The most distinctive feature of this site is a tyrosine on the target, a fungal (Sclerotiniaceae) protein annotated as an alpha/beta hydrolase fold-3 domain. The tyrosine begins a short loop, and much of the binder gathers around it. Every structure and every outcome here was computed; nothing has been measured at the bench, so read each effect as a model's expectation.

Target sequence: MSAPVAKSFHMEKVDLSRPKVHTILSQLGEWLPNAKFERDGKVEKCADADLDHYCRPLFDELDIPSKISSQQVRMKYNVIRILSQEPVEFYNSIGEMDLIPILVIGGDPIISNATVDPLQNISQSLIPGTRIHITQDVKISPALYCLILVTY

Starting binder, 70 residues: MKTLREQFAEMLEERYPDILKRFQSFGMDADDVFDKFYDAIEEINNNGELSQDEKFLDIAIDLNDYLMFQ

A model of the two together, with the target as the first chain:
């Protein structure tokens, strides 16, 4: 068994502070507590048939393709909710991930690199109105609703 | 001639060793992963519109998606 080769940690934060984005995120945040969620490991994923409908204004505003050519870019999204008391590790070895916080339920959620070495620890606050691009495993502290966009 | 199981194991070891290592940390070798994901692997493999590289990528995506929140 070979030791895993850790990727260089990369996290880029983009401010989405346009008023229209805040309005769209607020509308999503009002709906999501009423939406259907199902457990997936340590998080819950939205399983509501209306999810695409409620997310479309955000995708349009951010120029996120709603229909991807099958041969050029593979892209998936989910909306998750993290209610656990402990940070949750997100594994991602083959794609790039964007996180868009939608609604903070409690606490001051943060995203950090998944490392046990405190000298290598890098963290950012998870605040609605931001988009965070990452290329490796992360830990996310509760509690929030968050959109995840994965590009392969 | 290689079976689908053998092709899968080679693909996972050669192209996606980090995914295999993650499953191994849960006590699953490549055969265990193949058995767990057999239906998805077979469906992807039977899609005649996909090249072999596209099939391998779609399988790896399913595995990564499973691991993401575990």
């Amino acid at each position: 068994m070979s030791a895993p080769v850790a990727k260089s940690f990369h996290m880029e934060k983009v401010d989405l502070s346009r008023p229209k984005v805040h309005t769209i995120l607020s509308q999503l945040g009002e709906w999501l507590p009423n939406a259907k969620f199902e457990r997936d490991g340590k998080v819950e994923k939205c399983a509501d048939a209306d999810l695409d409908h409620y997310c479309r204004p955000l995708f349009d505003e951010l120029d996120i393709p709603s229909k991807i050519s099958s041969q050029q870019v593979r892209m998936k999204y989910n909306v998750i909710r993290i209610l656990s008391q402990e940070p949750v590790e997100f594994y991602n070895s083959i794609g790039e991930m964007d996180l868009i916080p939608i609604l903070v339920i409690g606490g001051d959620p943060i995203i950090s690199n998944a490392t046990v070495d405190p000298l290598q620890n890098i963290s950012q606050s998870l605040i609605p109105g931001t988009r965070i691009h990452i290329t490796q495993d992360v830990k996310i502290s509760p509690a929030l609703y968050c959109l995840i966009l994965v590009t392969y | 001639m290689k079976t689908l199981r053998e092709q899968f194991a080679e693909m996972l070891e050669e192209r996606y060793p980090d995914i295999l290592k993650r499953f191994q940390s849960f006590g699953m070798d490549a055969d265990d992963v193949f058995d767990k994901f057999y239906d998805a692997i077979e469906e992807i493999n039977n899609n005649g519109e996909l090249s072999q590289d596209e099939k391998f990528l779609d399988i790896a995506i399913d595995l990564n998606d499973y691991l993401m929140f575990q």

That tyrosine is the target's Tyr91, followed by Asn92, Ser93 and Ile94. Around it lie positive side chains (Lys45, Arg74, Lys76), an acidic one (Asp40), greasy strand residues (Val43, Ile80, Phe90, Ile148) and a second tyrosine, Tyr152. In the starting model, the binder's helix 4 covered most of this. Asp58 paired with the target's Arg74, Asp65 with its Lys76, Asn64 reached the 92–94 loop, and Phe69, just past the helix, filled the greasy patch. Helix 2 added backbone hydrogen bonds from Asp18 and Ile19 to Tyr91, and Arg22 lay against the same ring.

The first variant carried two replacements on helix 4: glutamine in place of Asn64 and glutamate in place of Asp65. It ranked worse, so the starting design remained the baseline. Asn64 had hydrogen-bonded to the target's Asn92 and to the backbone of Ser93; Gln64 kept only the Ser93 bond. Asp65 had held Lys76 by charge and Tyr152 by a hydrogen bond, whereas Glu65 paired with Lys45 instead. Backbone bonds from Ile19 and Met68 to Tyr91 also disappeared. The lost polar contacts probably mattered, but the pair can't be separated.

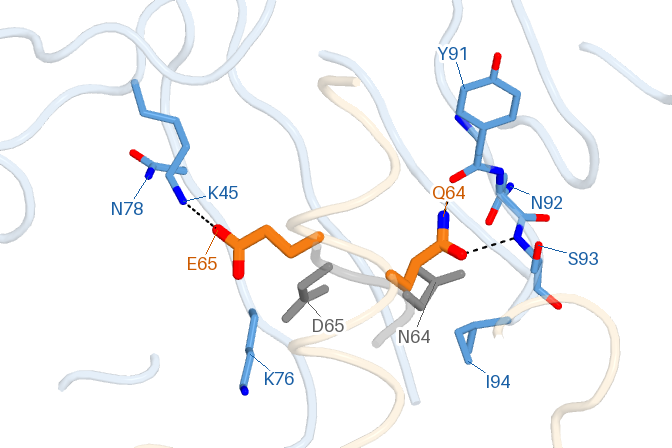
Close-up of glutamine in place of Asn64 and glutamate in place of Asp65, with the old side chains gray, the new ones orange and the target's residues, including Lys45, Lys76, Asn92 and Ser93, blue. Each close-up shows one of several predicted models, with close polar atoms joined by dashes; the description keeps to bonds found in a majority of the models.

Next came asparagine in place of Asp65 together with glutamate in place of Gln70, the binder's last residue. This variant was also worse than the baseline, which stood. Asn65 lost both the salt bridge to the target's Lys76 and the hydrogen bond to Tyr152, keeping only faint contact with Asn78 and Met97. Glu70 sat near the target's Asp40, where Gln70 had made light contact. A likely reason is charge: asparagine can't form a salt bridge with lysine, and Glu70 put like charges close together.

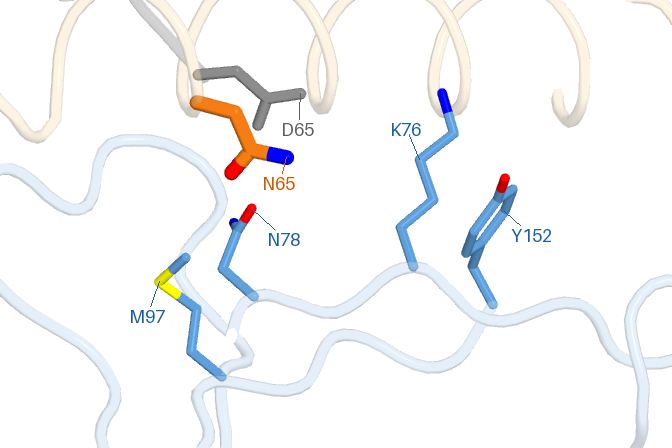
Close-up of asparagine in place of Asp65, with the target's Lys76, Asn78, Met97 and Tyr152.

Another variant combined glutamate in place of Asp65, arginine in place of Met68 and tyrosine in place of Phe69. It ranked better and became the new baseline. Met68 had paired backbone to backbone with the target's Tyr91 and rested on Met97. Arg68 kept the pairing, and its side chain added hydrogen bonds to Asn92 and Tyr152 and contact with Val150. Glu65 held on to the Tyr152 bond and lay against Lys76. Tyr69 stayed in the greasy patch, though without touching Ile148. Arginine's long, polar side chain plausibly helped, but three replacements arrived together and none can claim the gain.

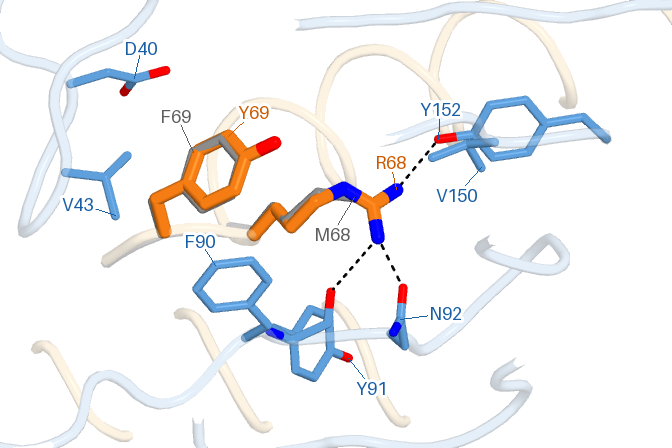
Close-up of arginine in place of Met68 and tyrosine in place of Phe69, with target residues including Phe90, Tyr91, Asn92 and Tyr152.

Serine in place of Asp18, at the start of helix 2, was then paired with asparagine in place of Glu54 on helix 4. The result was about level with the baseline, which was kept. Ser18 preserved the backbone hydrogen bond to the target's Tyr91 and gained one to Ser93. Residue 54 touched Arg74 only weakly before and after. Since the bond to Tyr91 comes from the binder's backbone, it presumably didn't depend on the aspartate side chain.

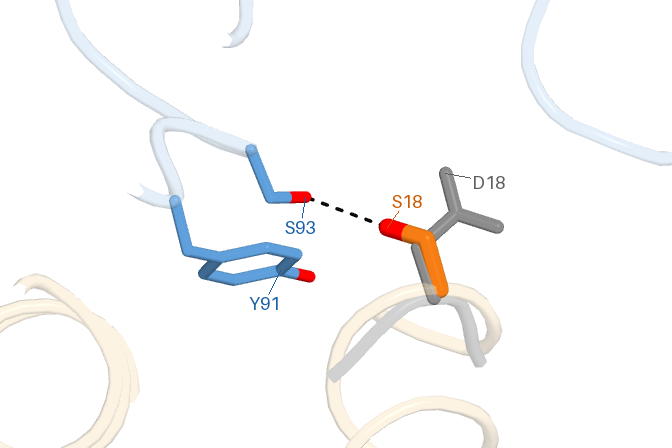
Close-up of serine in place of Asp18, with the target's Tyr91 and Ser93.

Three replacements made up the following variant: valine in place of Asp18, tyrosine in place of Glu54 and tyrosine in place of Arg68. It fell far below the baseline, which was unchanged. The model gave no dependable placement for any of the three new side chains, so there are no new contacts to compare. What was at stake is clearer: Arg68 had been bonding to the target's Asn92 and Tyr152. Tyrosine has no positive charge and a bulky ring, which may suit that spot poorly, but the contacts can't confirm it.

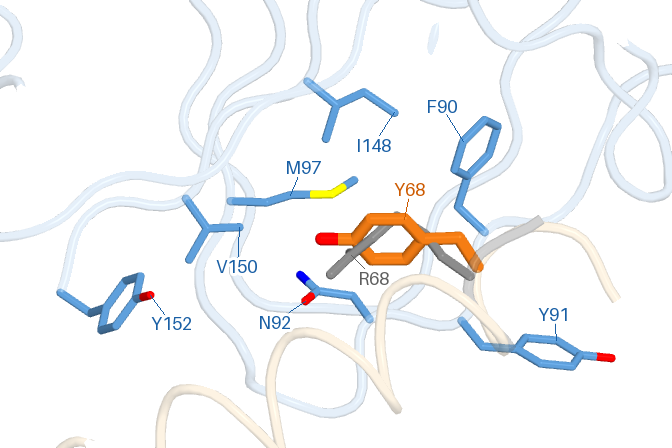
Close-up of tyrosine in place of Arg68, with target residues including Tyr91, Asn92, Val150 and Tyr152.

With valine in place of Ile61 and glutamine in place of Arg68, the variant again ranked far worse, and the baseline stayed. Val61 still lay against the target's Lys76 and Tyr152, and also met Ile94. Gln68 kept the backbone pairing with Tyr91 but lost the side-chain bonds to Asn92 and Tyr152 and the contact with Val150. Glutamine is shorter than arginine, so lost reach is a reasonable guess, although the valine may have contributed.

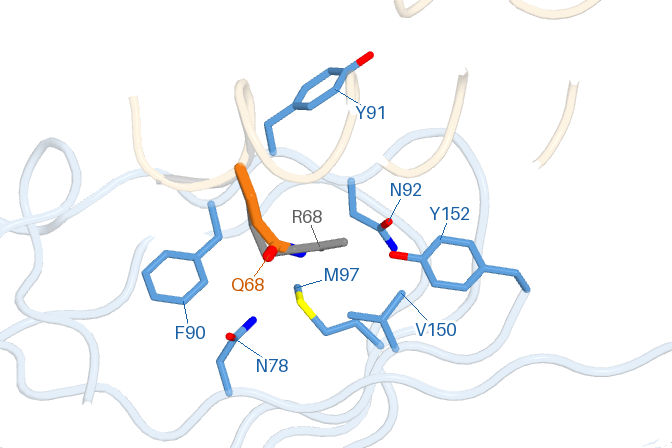
Close-up of glutamine in place of Arg68, with target residues including Tyr91, Asn92, Val150 and Tyr152.

Lysine in place of Ile19 on helix 2 and alanine in place of Gln70 came next, and the variant was worse than the baseline, which carried on. Lys19 bonded to the target's Ser93, but the backbone bonds to Tyr91 from residues 18 and 19 were both gone. Ala70 had only slight contact with Lys42, where Gln70 had been hydrogen-bonding to Asp40. Alanine's side chain can't make that bond, which probably cost something; how much belongs to each replacement is unknown.

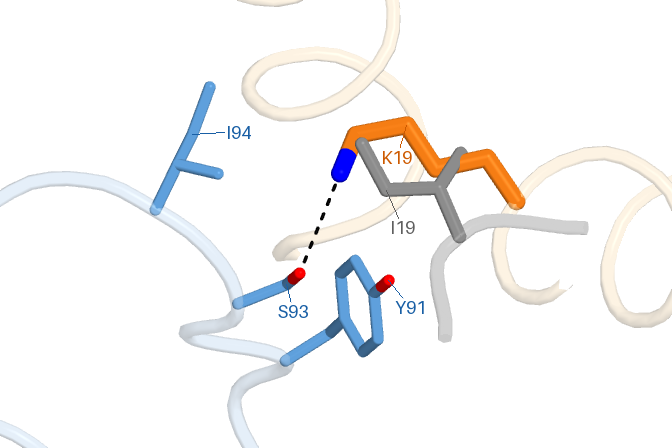
Close-up of lysine in place of Ile19, with the target's Tyr91, Ser93 and Ile94.

Leucine in place of Gln7, on helix 1, and glutamine in place of Asn64 were tried together. This variant ranked better and replaced the baseline. Residue 7 had no steady contact with the target in either form. Gln64 kept the hydrogen bonds Asn64 had made to the backbone of the target's Ser93 and Ile94, then added one to Tyr152 and contact with Asn92. The extra length of glutamine fits that wider reach. Because the same replacement had appeared in a losing variant, its value may depend on its neighbors, and leucine's share is unresolved.

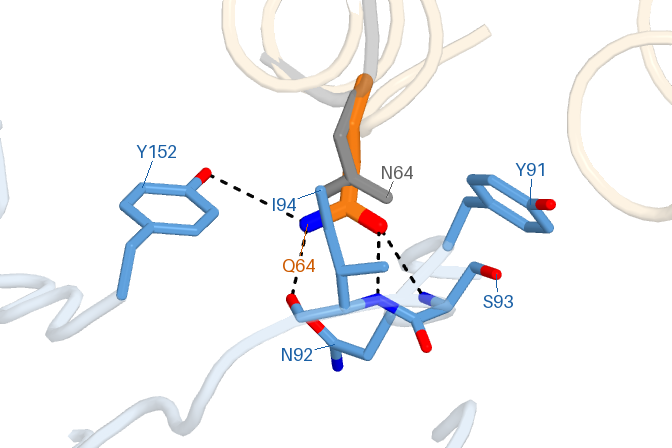
Close-up of glutamine in place of Asn64, with the target's Tyr91, Asn92, Ser93, Ile94 and Tyr152.

Phenylalanine in place of Tyr16 and alanine in place of Arg68 gave a variant that ranked far worse, leaving the baseline as it was. Phe16 lost Tyr16's steady contact with the target's Ile94. Ala68 retained only faint contact around Tyr91, giving up the backbone pairing as well as the bonds to Asn92 and Tyr152. Alanine is simply too small to replace what arginine's side chain did, which probably accounts for part of the drop.

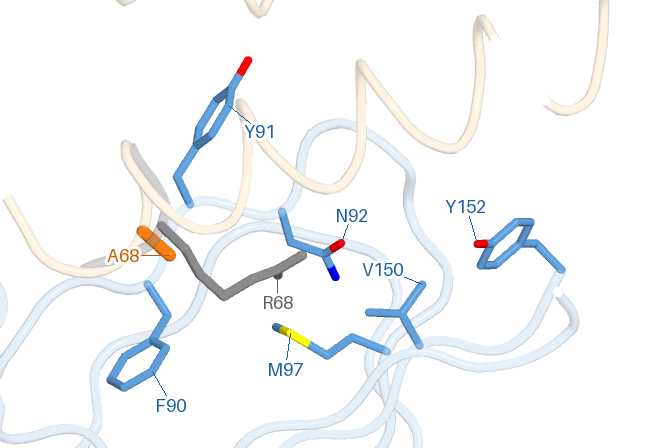
Close-up of alanine in place of Arg68, with target residues including Tyr91, Asn92, Val150 and Tyr152.

Two replacements mostly away from the interface followed: threonine in place of Asp29, in a loop, and isoleucine in place of Asp62, on helix 4. The variant ranked better and became the baseline. Thr29 had no steady target contact, like the aspartate before it, and Ile62 gave up only a faint touch on the target's Lys76. Nearby, Gln64 exchanged its Tyr152 hydrogen bond for packing and gained a bond to the backbone of Tyr91. These contacts don't clearly explain the gain; it may come from within the binder itself.

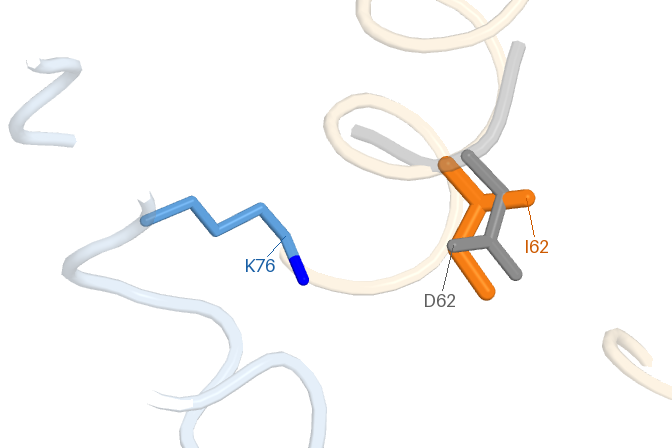
Close-up of isoleucine in place of Asp62, with the target's Lys76.

The variant with glycine in place of Arg22 and phenylalanine in place of Leu57 was worse than the baseline, which held. Gly22 lost the contact Arg22 had made with the target's Tyr91, as expected of a residue with no side chain to offer. Phe57 moved from Arg74 to Tyr152. Either change could have hurt.

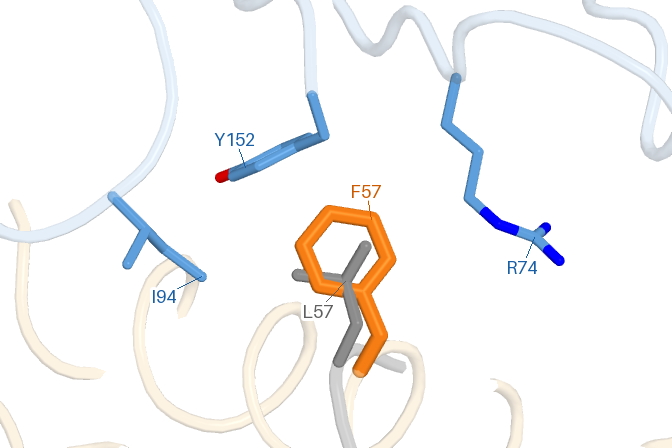
Close-up of phenylalanine in place of Leu57, with the target's Arg74, Ile94 and Tyr152.

Leucine in place of Ile61 was then combined with asparagine in place of Gln70. The outcome was far worse, and the baseline didn't move. Leu61 left the target's Lys76 and Tyr152 for Val73, Arg74 and Ile94. Asn70 lost the hydrogen bond to Asp40, and both helix 2 backbone bonds to Tyr91 vanished. Leucine is as large as isoleucine but branches differently, so shape may matter here more than greasiness.

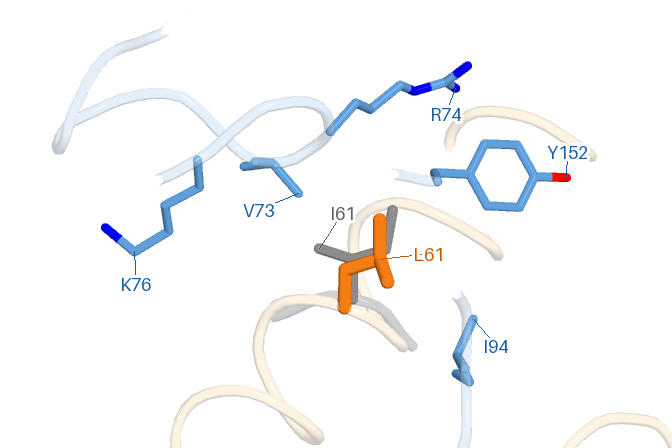
Close-up of leucine in place of Ile61, with the target's Val73, Arg74, Lys76, Ile94 and Tyr152.

Lysine in place of Arg22 and tyrosine in place of Leu57 produced a variant roughly equal to the baseline, which was retained. Lys22 still lay against the target's Tyr91, and Tyr57 kept Arg74 while adding Tyr152. Lysine preserves arginine's positive charge, which may be why the swap was tolerated.

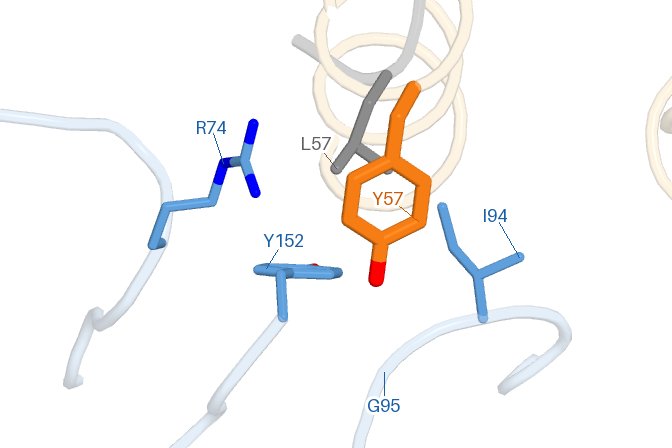
Close-up of tyrosine in place of Leu57, with the target's Arg74, Ile94, Gly95 and Tyr152.

The next variant changed three helix 4 residues: lysine in place of Gln64, isoleucine in place of Leu67 and leucine in place of Arg68. It ranked far worse, so the baseline survived. None of the new side chains was placed reliably, which leaves the cause open. Gln64 and Arg68 had supplied hydrogen bonds across the target's 91–94 loop, and a leucine side chain can't form any.

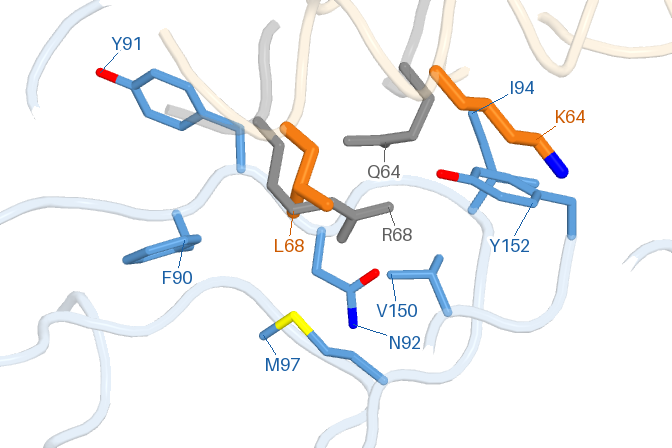
Close-up of lysine in place of Gln64 and leucine in place of Arg68, with target residues including Tyr91, Asn92, Ile94 and Tyr152.

Phenylalanine in place of Leu57, asparagine in place of Gln64 and phenylalanine in place of Tyr69 also ranked far worse as a set, and the baseline stayed put. Phe69 sat well, even touching the target's Lys45 and Ile148 again, and Phe57 met Arg74 and Tyr152. Asn64, however, kept only its bond to the backbone of Ser93, losing those to Tyr91 and Ile94. The shorter side chain is a plausible culprit, not a proven one.

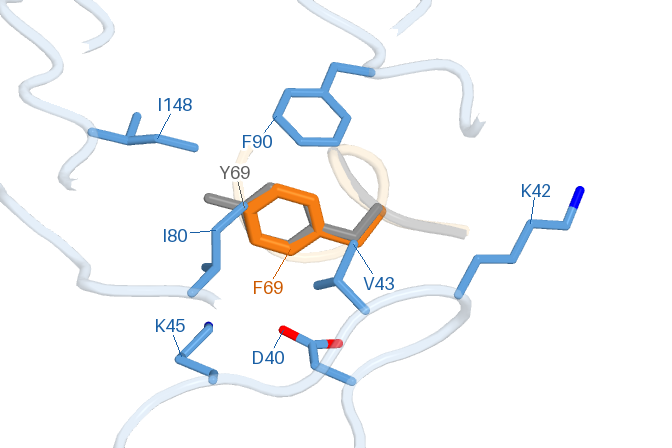
Close-up of phenylalanine in place of Tyr69, with target residues including Asp40, Val43, Ile80, Phe90 and Ile148.

Leucine in place of Met28, in a loop, joined asparagine in place of Gln64 in another variant, and this too was far worse than the baseline, which remained. Residue 28 made no steady target contact in either form. Asn64 again lost its bonds to the backbone of the target's Tyr91 and Ile94, and its contact with Asn92 and Tyr152. That points toward the shortened side chain, though an effect of Leu28 inside the binder can't be excluded.

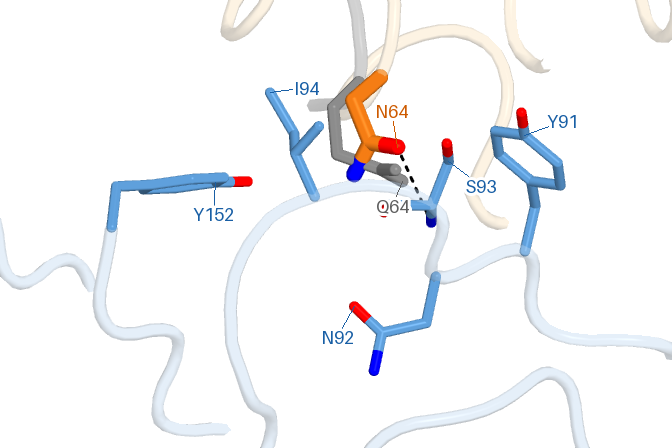
Close-up of asparagine in place of Gln64, with the target's Tyr91, Asn92, Ser93, Ile94 and Tyr152.

Lysine in place of Arg22, glycine in place of Ala60 and arginine in place of Tyr66 completed the set. The variant ranked worse and the baseline was unchanged. Lys22 now only grazed the target's Tyr91, Gly60 kept a faint touch on Ile94, and Arg66 lost Tyr66's slight contact with Asp40. Gln64 also lost its bond to the backbone of Tyr91. Glycine tends to loosen helices, which may have contributed, but the three were never separated.

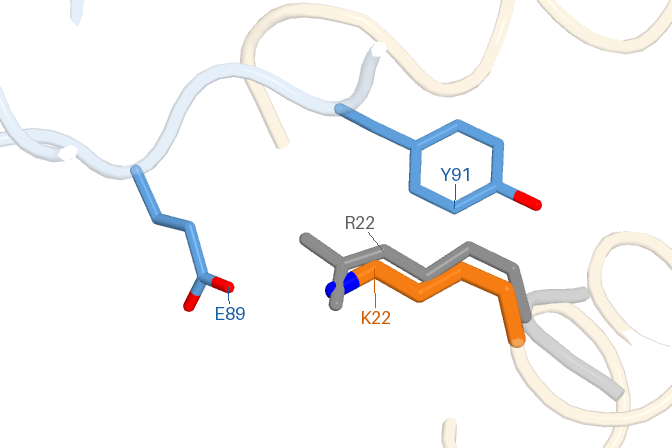
Close-up of lysine in place of Arg22, with the target's Glu89 and Tyr91.

The overall best was therefore the variant that introduced Thr29 and Ile62, on top of Leu7, Gln64, Glu65, Arg68 and Tyr69. It was predicted to be far better than the starting design, with a confidently modelled interface.

Final binder: MKTLRELFAEMLEERYPDILKRFQSFGMTADDVFDKFYDAIEEINNNGELSQDEKFLDIAIILQEYLRYQ

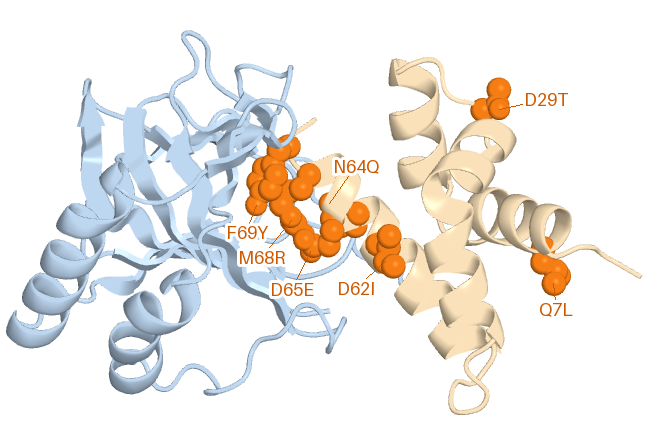
The whole final complex, with the target pale blue, the binder pale orange and the side chains that differ from the start shown as orange spheres.

What this target seems to want, as far as the predictions go, is a helix 4 that grips the Tyr91 loop with long, polar side chains. Position 68 favors arginine: tyrosine, glutamine, alanine and leucine all appeared in far worse variants, though always with companions. Position 64 favors glutamine on the later baselines, where both returns to asparagine went badly, and lysine fared no better in its one trial. Position 65 should probably stay acidic, near Lys76 and Tyr152; glutamate appeared in both a winning and a losing variant, so its advantage over aspartate is unsettled.

Position 61 favors isoleucine over valine or leucine, again with companions present. Position 69 needs a large aromatic for the greasy patch, with tyrosine against phenylalanine undecided. At the end of the chain, Gln70 is best kept, since glutamate, alanine and asparagine all came in losing variants; an acid beside Asp40 looks especially unwise.

On helix 2, keep the backbone bonds to Tyr91. Serine was tolerated at 18, while lysine at 19 came with a loss. Position 22 seems to want a long, positive side chain rather than glycine. At 57, leucine is a sound choice and tyrosine looked acceptable, but phenylalanine appeared only in losing variants. Finally, residues away from the target, such as 7, 29 and 62, deserve attention too: their replacements came with predicted gains that direct contacts don't explain.